User: How can a nanobody grip a surface where small hydrophobic patches lie among charged side chains? The target is a Kazal-like domain-containing protein.

Target: MSRAPVAEGGMCGGIAGFQCGEGLSCVMPAGACKTVADASGICRKRPQACTMDYRPVCGCDGKTYGNACSAAGQGVSVAHEGECKAS

Starting nanobody: QVQLVESGGGLVQPGGSLRLSCAASGFTFKYYDAAWFRQAPGKEREGVSWLYWLFNKTTYVDSVKDRFTISRHNANNTVYLQMNMLKPEDTAIYYCAASDSYDLLRGESEYDYWGQGTQVTVSS

In silico complex, binder last:
Amino acid sequence: MSRAPVAEGGMCGGIAGFQCGEGLSCVMPAGACKTVADASGICRKRPQACTMDYRPVCGCDGKTYGNACSAAGQGVSVAHEGECKAS
Amino acid sequence: QVQLVESGGGLVQPGGSLRLSCAASGFTFKYYDAAWFRQAPGKEREGVSWLYWLFNKTTYVDSVKDRFTISRHNANNTVYLQMNMLKPEDTAIYYCAASDSYDLLRGESEYDYWGQGTQVTVSS
């Protein structure tokens, strides 16, 4: 069985691990990676450019990004608003 | 092609209520920011209410706080603005807007998709 990439607006992630097509990122509400096993999202166009505004978010990968756009550009879902904190 | 269509406007007495609807086609509100803006005669269009999907936040301009509620209903791909305790100064054309921005921004220039507007008139 082959699985076509998911188009813009379609569901990604989940237990099946659906992957977005070229130029798209799987985006989820903040905190899904902490509260939902096998979280799902939707495929949205990957941002081509982001502002330099510092409105930090903590990515689900444990890294701080300068804004939500930058995290989306790296394909990283957001864990929470603000910088990641030392554990 | 993206379309936003507002409905629910009308004439209401002060203290009354209206619920505005914004139905979307060509995209899904579920994972996008939405907002309501309004423009009174002779004034610049101003933001009223914002729904930030990423952090599941709603915000309001101070003049409508505790009177207006923005909400999203995913099953019918519609965003609502419940307007209570309406005042004459709420009279305006109300516009639904949506953004595919990843950042939580309030300015109208950050919103890419707009409806044609629905008139709300609050008059005794």

Reply: It has to cover those patches while leaving the charges solvated or paired. All structures and binding changes here are computed predictions, not observations. Numbering is sequential along each chain, with no antibody scheme.

User: Binder L54 in CDR2 touches target A30 and V78, while binder Y102 in CDR3 sits in a pocket including target R44, P47 and A72. Does L54D with Y102W cost us binding?

Reply: Yes, a large loss is predicted, with no reliable pose. A charge against nonpolar residues or an oversized ring could be responsible. The starting design remains the incumbent.

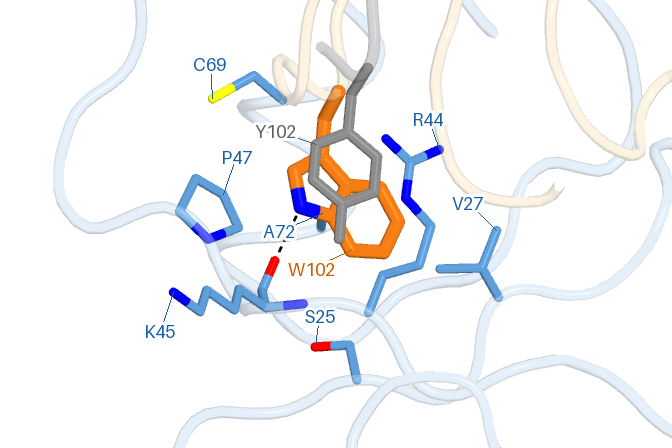
Y102W near target R44, P47 and A72, with the old side chain gray, the new orange and target residues blue. Here and below, any dashes link polar atoms that lie close in one sampled model; some don't hold up in repeat predictions, and the text doesn't count them.

User: Binder Y31 in CDR1 lies against target P29, G41 and I42, and binder K57 in CDR2 pairs with target E81. Which way do Y31E and K57G shift affinity?

Reply: Likely far downward. No dependable pose emerges, perhaps because aromatic packing and a salt bridge disappear together.

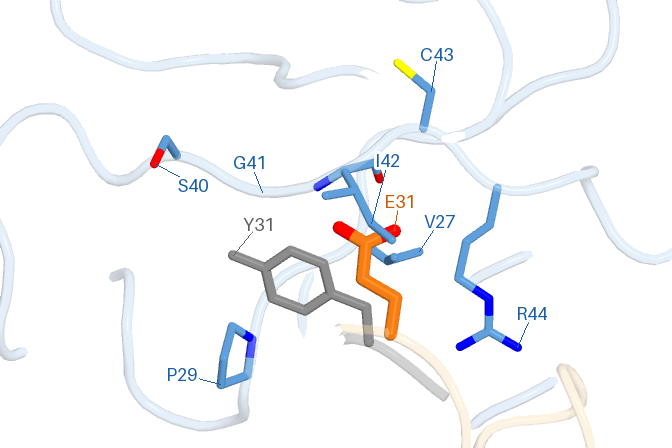
Y31E, laid onto the earlier pose, near target P29, G41 and I42.

User: Is changing those same two tyrosines, with Y31F and Y102R, a gain or a loss?

Reply: A predicted loss, with the placement uncertain. Arginine may be unwelcome beside target R44, though the missing hydroxyl at binder position 31 could also matter.

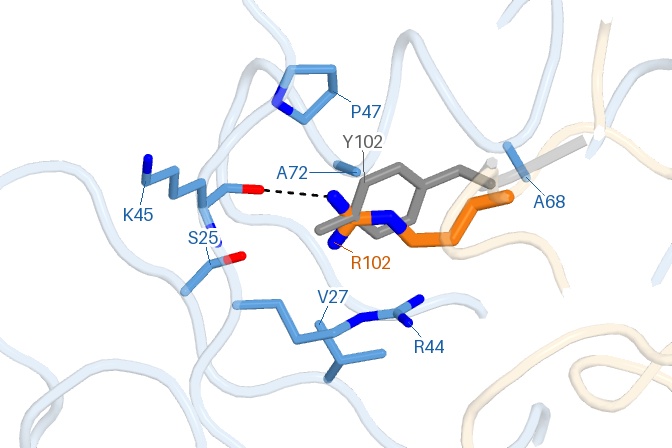
Y102R near target R44, K45 and P47.

User: Binder K30 in CDR1 has no lasting target contact. Where does K30R stand against the incumbent?

Reply: Ahead in predicted binding, so it becomes the incumbent. Arginine only grazes target P29. Binder F55 gains target H80, while binder L54 loses its backbone hydrogen bond to target A30. These shifts don't clearly explain the gain.

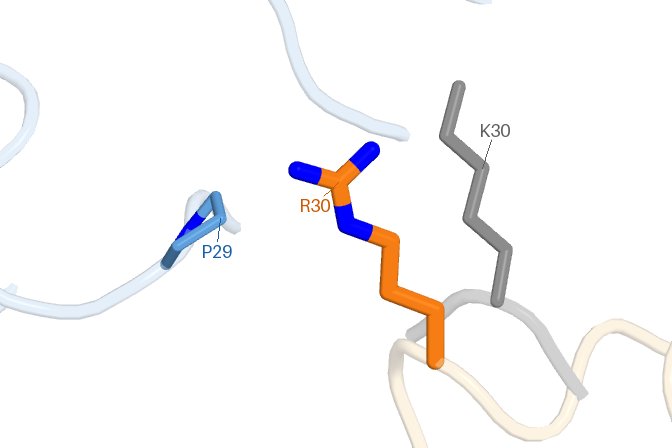
K30R beside target P29.

User: Neither binder N56 in CDR2 nor L104 in CDR3 now holds a steady contact. Say what N56G with L104R does to the interaction.

Reply: It tightens the modelled interaction, and both changes carry forward. Glycine makes no stable contact, arginine lies against target R55, and binder D103 gains a hydrogen bond to the backbone of target T51. Flat guanidinium groups can stack despite their like charges, which may apply here.

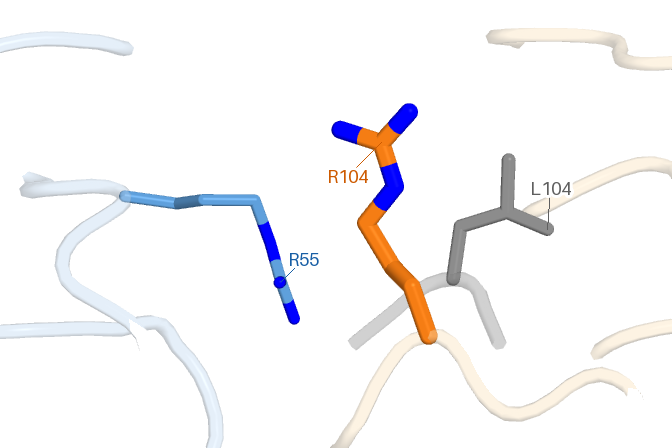
L104R beside target R55.

User: Binder Y32 in CDR1 touches target I42 and R44, and binder W53 in CDR2 touches target V27 and M28. Do Y32W and W53F hurt binding?

Reply: Yes, severely, in the prediction. The new rings keep only target R44 and V27, respectively, suggesting that ring size and shape matter beyond aromaticity.

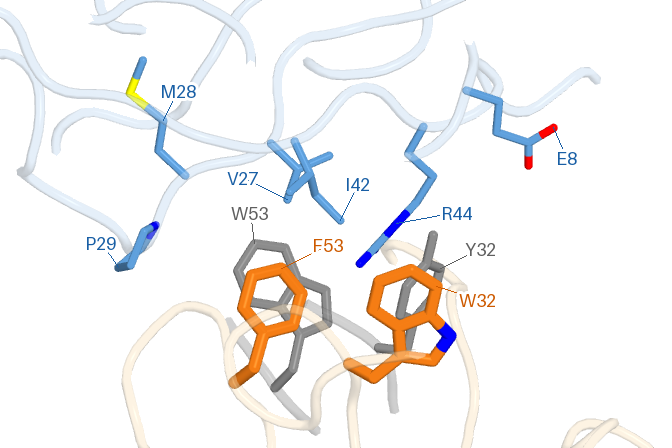
W53F and Y32W near target V27, M28, I42 and R44.

User: Does Y32F alone, at that contact with target I42 and R44, cost us anything?

Reply: Yes, predicted binding falls. Phenylalanine merely brushes target R44, which also loses hydrogen bonds from binder D100 and Y102. The hydroxyl may help organize this region in the incumbent.

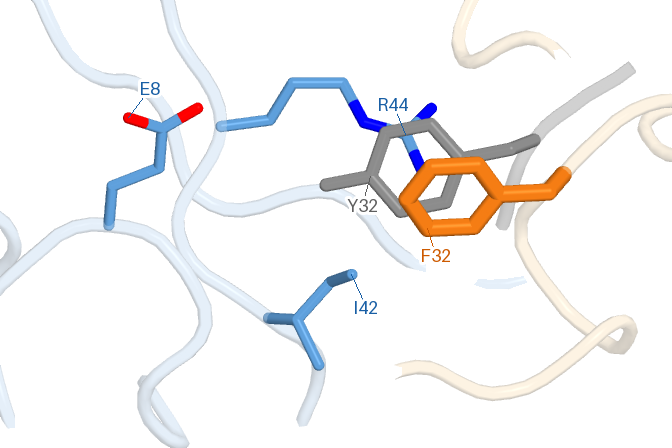
Y32F near target E8, I42 and R44.

User: Binder Y31 covers target V27, M28, P29 and I42, while binder F55 in CDR2 spans target A30, V57, V78, H80 and E81. Predict the direction for Y31I with F55N.

Reply: Downward; affinity likely drops sharply. Isoleucine keeps the backbone hydrogen bond to target R44 but misses M28 and P29. Asparagine reaches only target E81, which loses its salt bridge. Reduced hydrophobic coverage is a plausible cause.

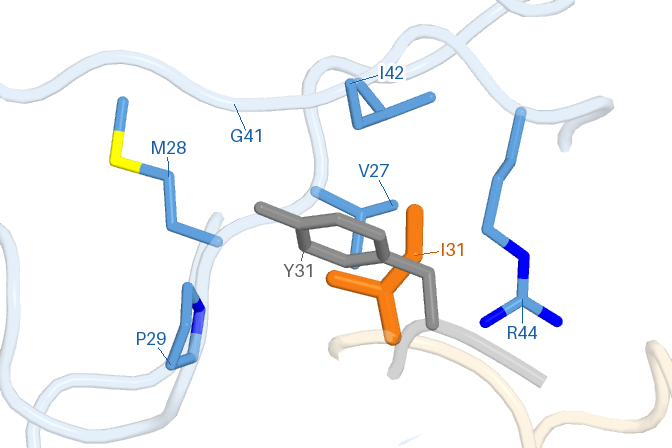
Y31I near target V27, P29, I42 and R44.

User: Binder L54 rests on target A30 and V78, and binder S101 in CDR3 skims target R44. Is L54P with S101Q a gain or a loss?

Reply: A predicted gain, and this candidate becomes the incumbent. Proline and binder W53 now meet target A68, while glutamine still only skims target R44. Proline may stiffen CDR2 in a useful shape, but neither change is tested alone.

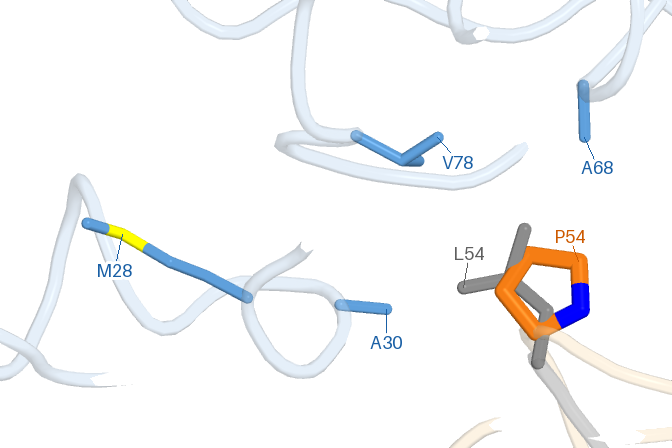
L54P near target A30, A68 and V78.

User: Binder Y102 hydrogen-bonds to the backbone of target K45 from its pocket, and binder R104 leans on target R55. Where does Y102M with R104Y stand?

Reply: Far behind the incumbent in computed binding. Methionine occupies the pocket without that hydrogen bond, and the new tyrosine still meets target R55. Packing alone may be insufficient at either site.

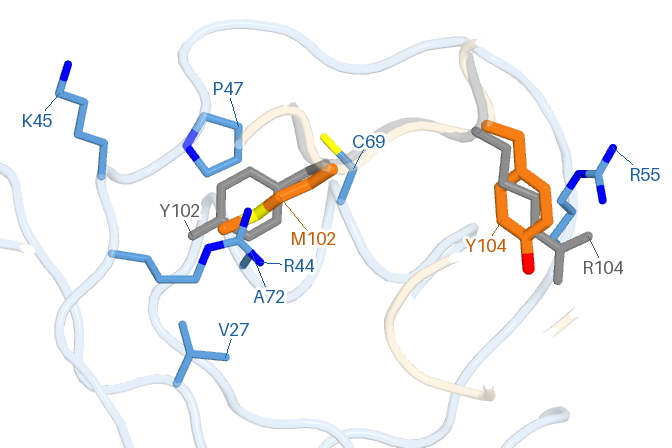
Y102M and R104Y near target K45, P47 and R55.

User: Binder R30 touches target P29, and binder K57 pairs with target E81. What do R30K and K57R do?

Reply: Nothing notable; the modelled interaction holds, and the incumbent stays. Lysine grazes target P29 and arginine keeps the salt bridge, so either positive side chain seems acceptable opposite target E81.

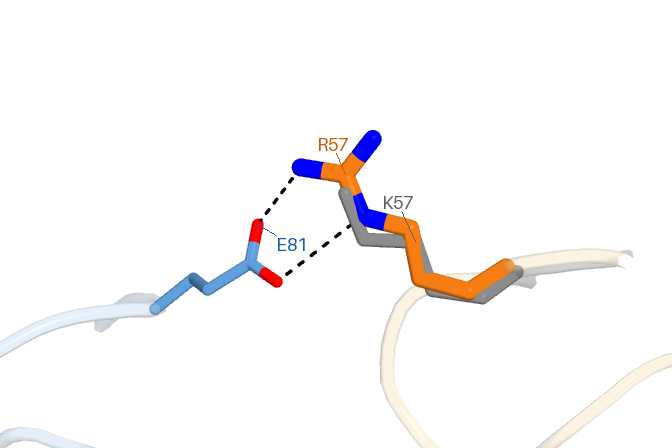
K57R beside target E81.

User: Binder W53 and P54 both contact target A68, with the tryptophan also on target V27. Do W53I and P54F hurt?

Reply: Yes, predicted binding suffers greatly, and no trustworthy pose remains. Removing the broad indole or replacing the compact proline could disrupt the loop's fit.

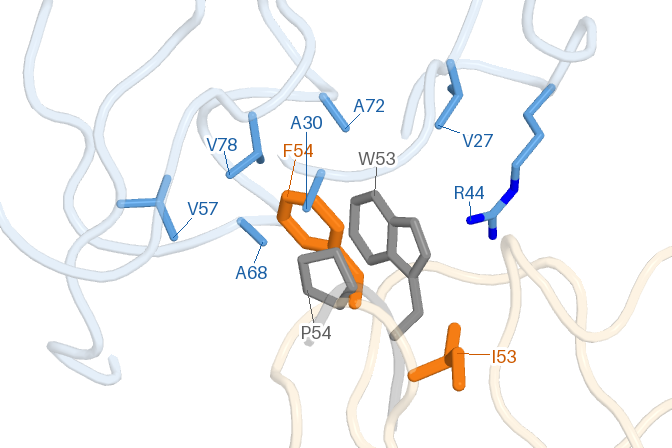
P54F and W53I, laid onto the earlier pose, near target V27, A68 and V78.

User: Binder R104 sits against the like-charged target R55. Does reverting it with R104L cost anything?

Reply: Yes, binding is predicted to weaken. Leucine still touches target R55, so removing the apparent repulsion doesn't pay. This single change supports a contribution from arginine itself, possibly through stacking.

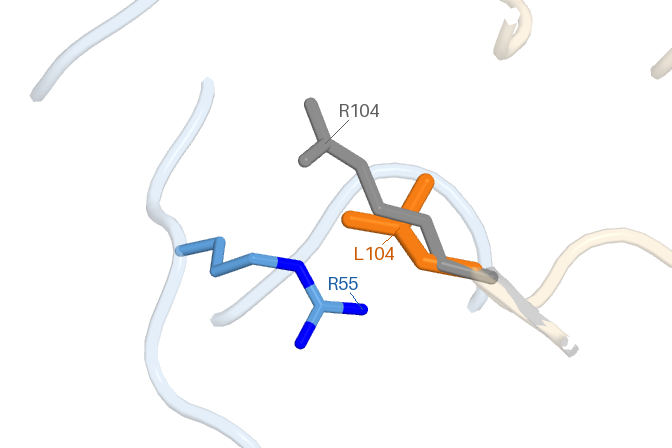
R104L beside target R55.

User: Binder Y32 still touches target I42 and R44, while its CDR1 neighbor D33 has no persistent contact. Which way do Y32F and D33N shift affinity?

Reply: Upward in the prediction, and both are kept. Phenylalanine retains both contacts, asparagine stays off the target, and binder Y102 regains target V27. Since Y32F alone lost earlier, the difference may come from neutralizing binder D33 or from the intervening L54P and S101Q.

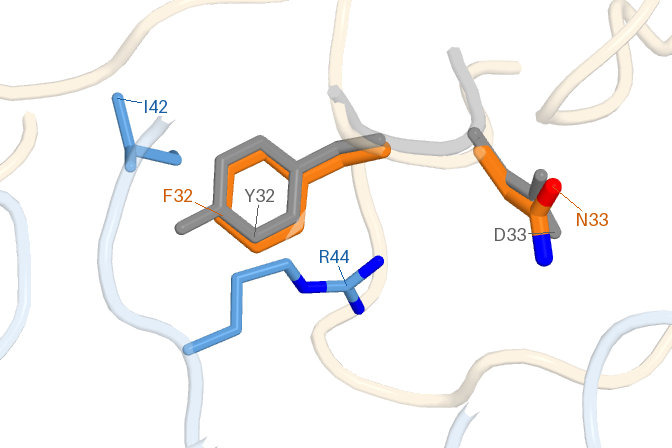
Y32F and D33N with target I42 and R44.

User: Binder Y31 covers target V27, P29 and I42, and binder Y102 fills the pocket by target P47. Is Y31I with Y102Q a gain or a loss?

Reply: A heavy predicted loss. The candidate has no convincing placement, perhaps because smaller side chains cannot replace the two rings.

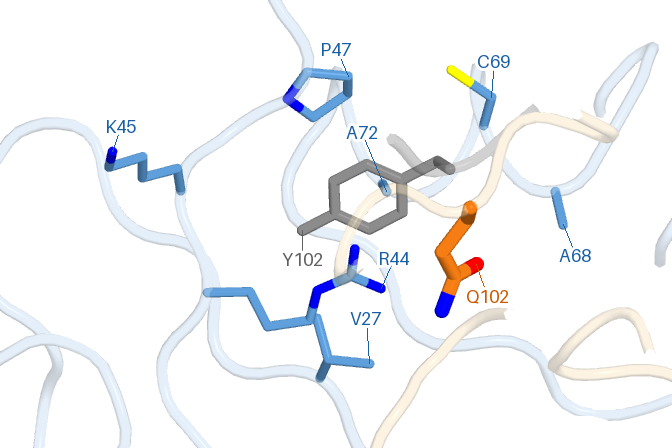
Y102Q, laid onto the earlier pose, near target R44, P47 and A72.

User: Binder S99 in CDR3 lightly contacts target R44, which also lines the pocket holding binder Y102. Where does S99P with Y102D stand?

Reply: Far behind in expected binding, with no reliable pose to inspect. Proline might distort CDR3, or aspartate might bury a charge where a ring belongs.

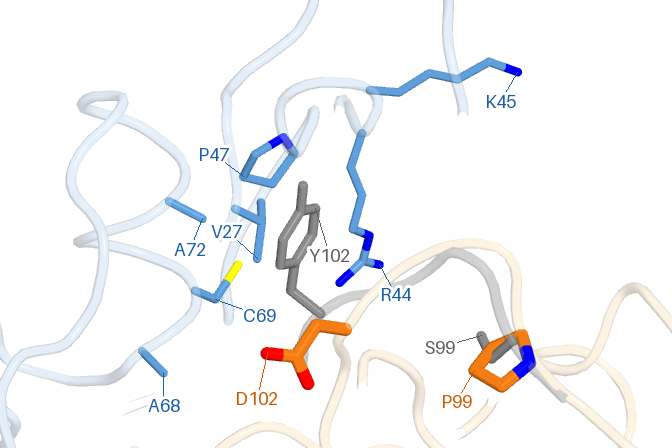
Y102D and S99P, laid onto the earlier pose, near target R44, P47 and C69.

User: Which design comes out best, and what does this target want?

Reply: The best carries K30R, Y32F, D33N, L54P, N56G, S101Q and L104R. Its interface is confidently modelled, and its predicted binding is far better than the starting design's.

Final nanobody: QVQLVESGGGLVQPGGSLRLSCAASGFTFRYFNAAWFRQAPGKEREGVSWLYWPFGKTTYVDSVKDRFTISRHNANNTVYLQMNMLKPEDTAIYYCAASDQYDRLRGESEYDYWGQGTQVTVSS

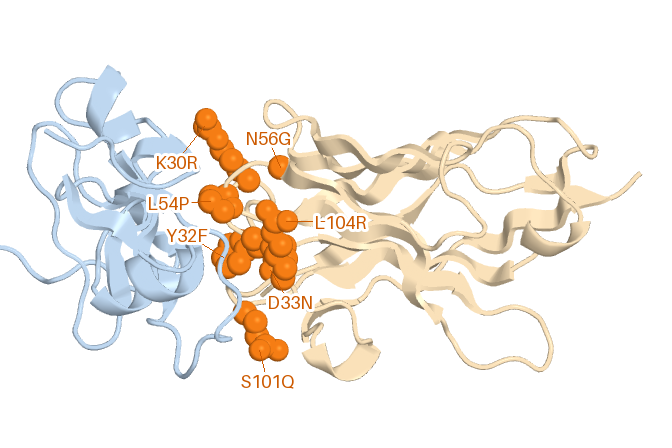
The final complex, with the target pale blue, the binder pale orange and changed side chains as orange spheres.

The predictions favor aromatic side chains on all three binder loops. In CDR1, Y31 and F32 cover the patch around target I42. In CDR2, W53 meets target V27 and A68, with compact P54 beside it, and F55 covers target V57 and V78. In CDR3, Y102 fills its pocket and hydrogen-bonds to the backbone of target K45. Around these rings, they favor a positive residue at binder position 57 for target E81, and arginine at 104 against target R55.

They disfavor candidates that replace binder Y31, W53, F55 or Y102, whether with charged, smaller or different aromatic side chains. Those changes all come in pairs, so each position's share remains uncertain.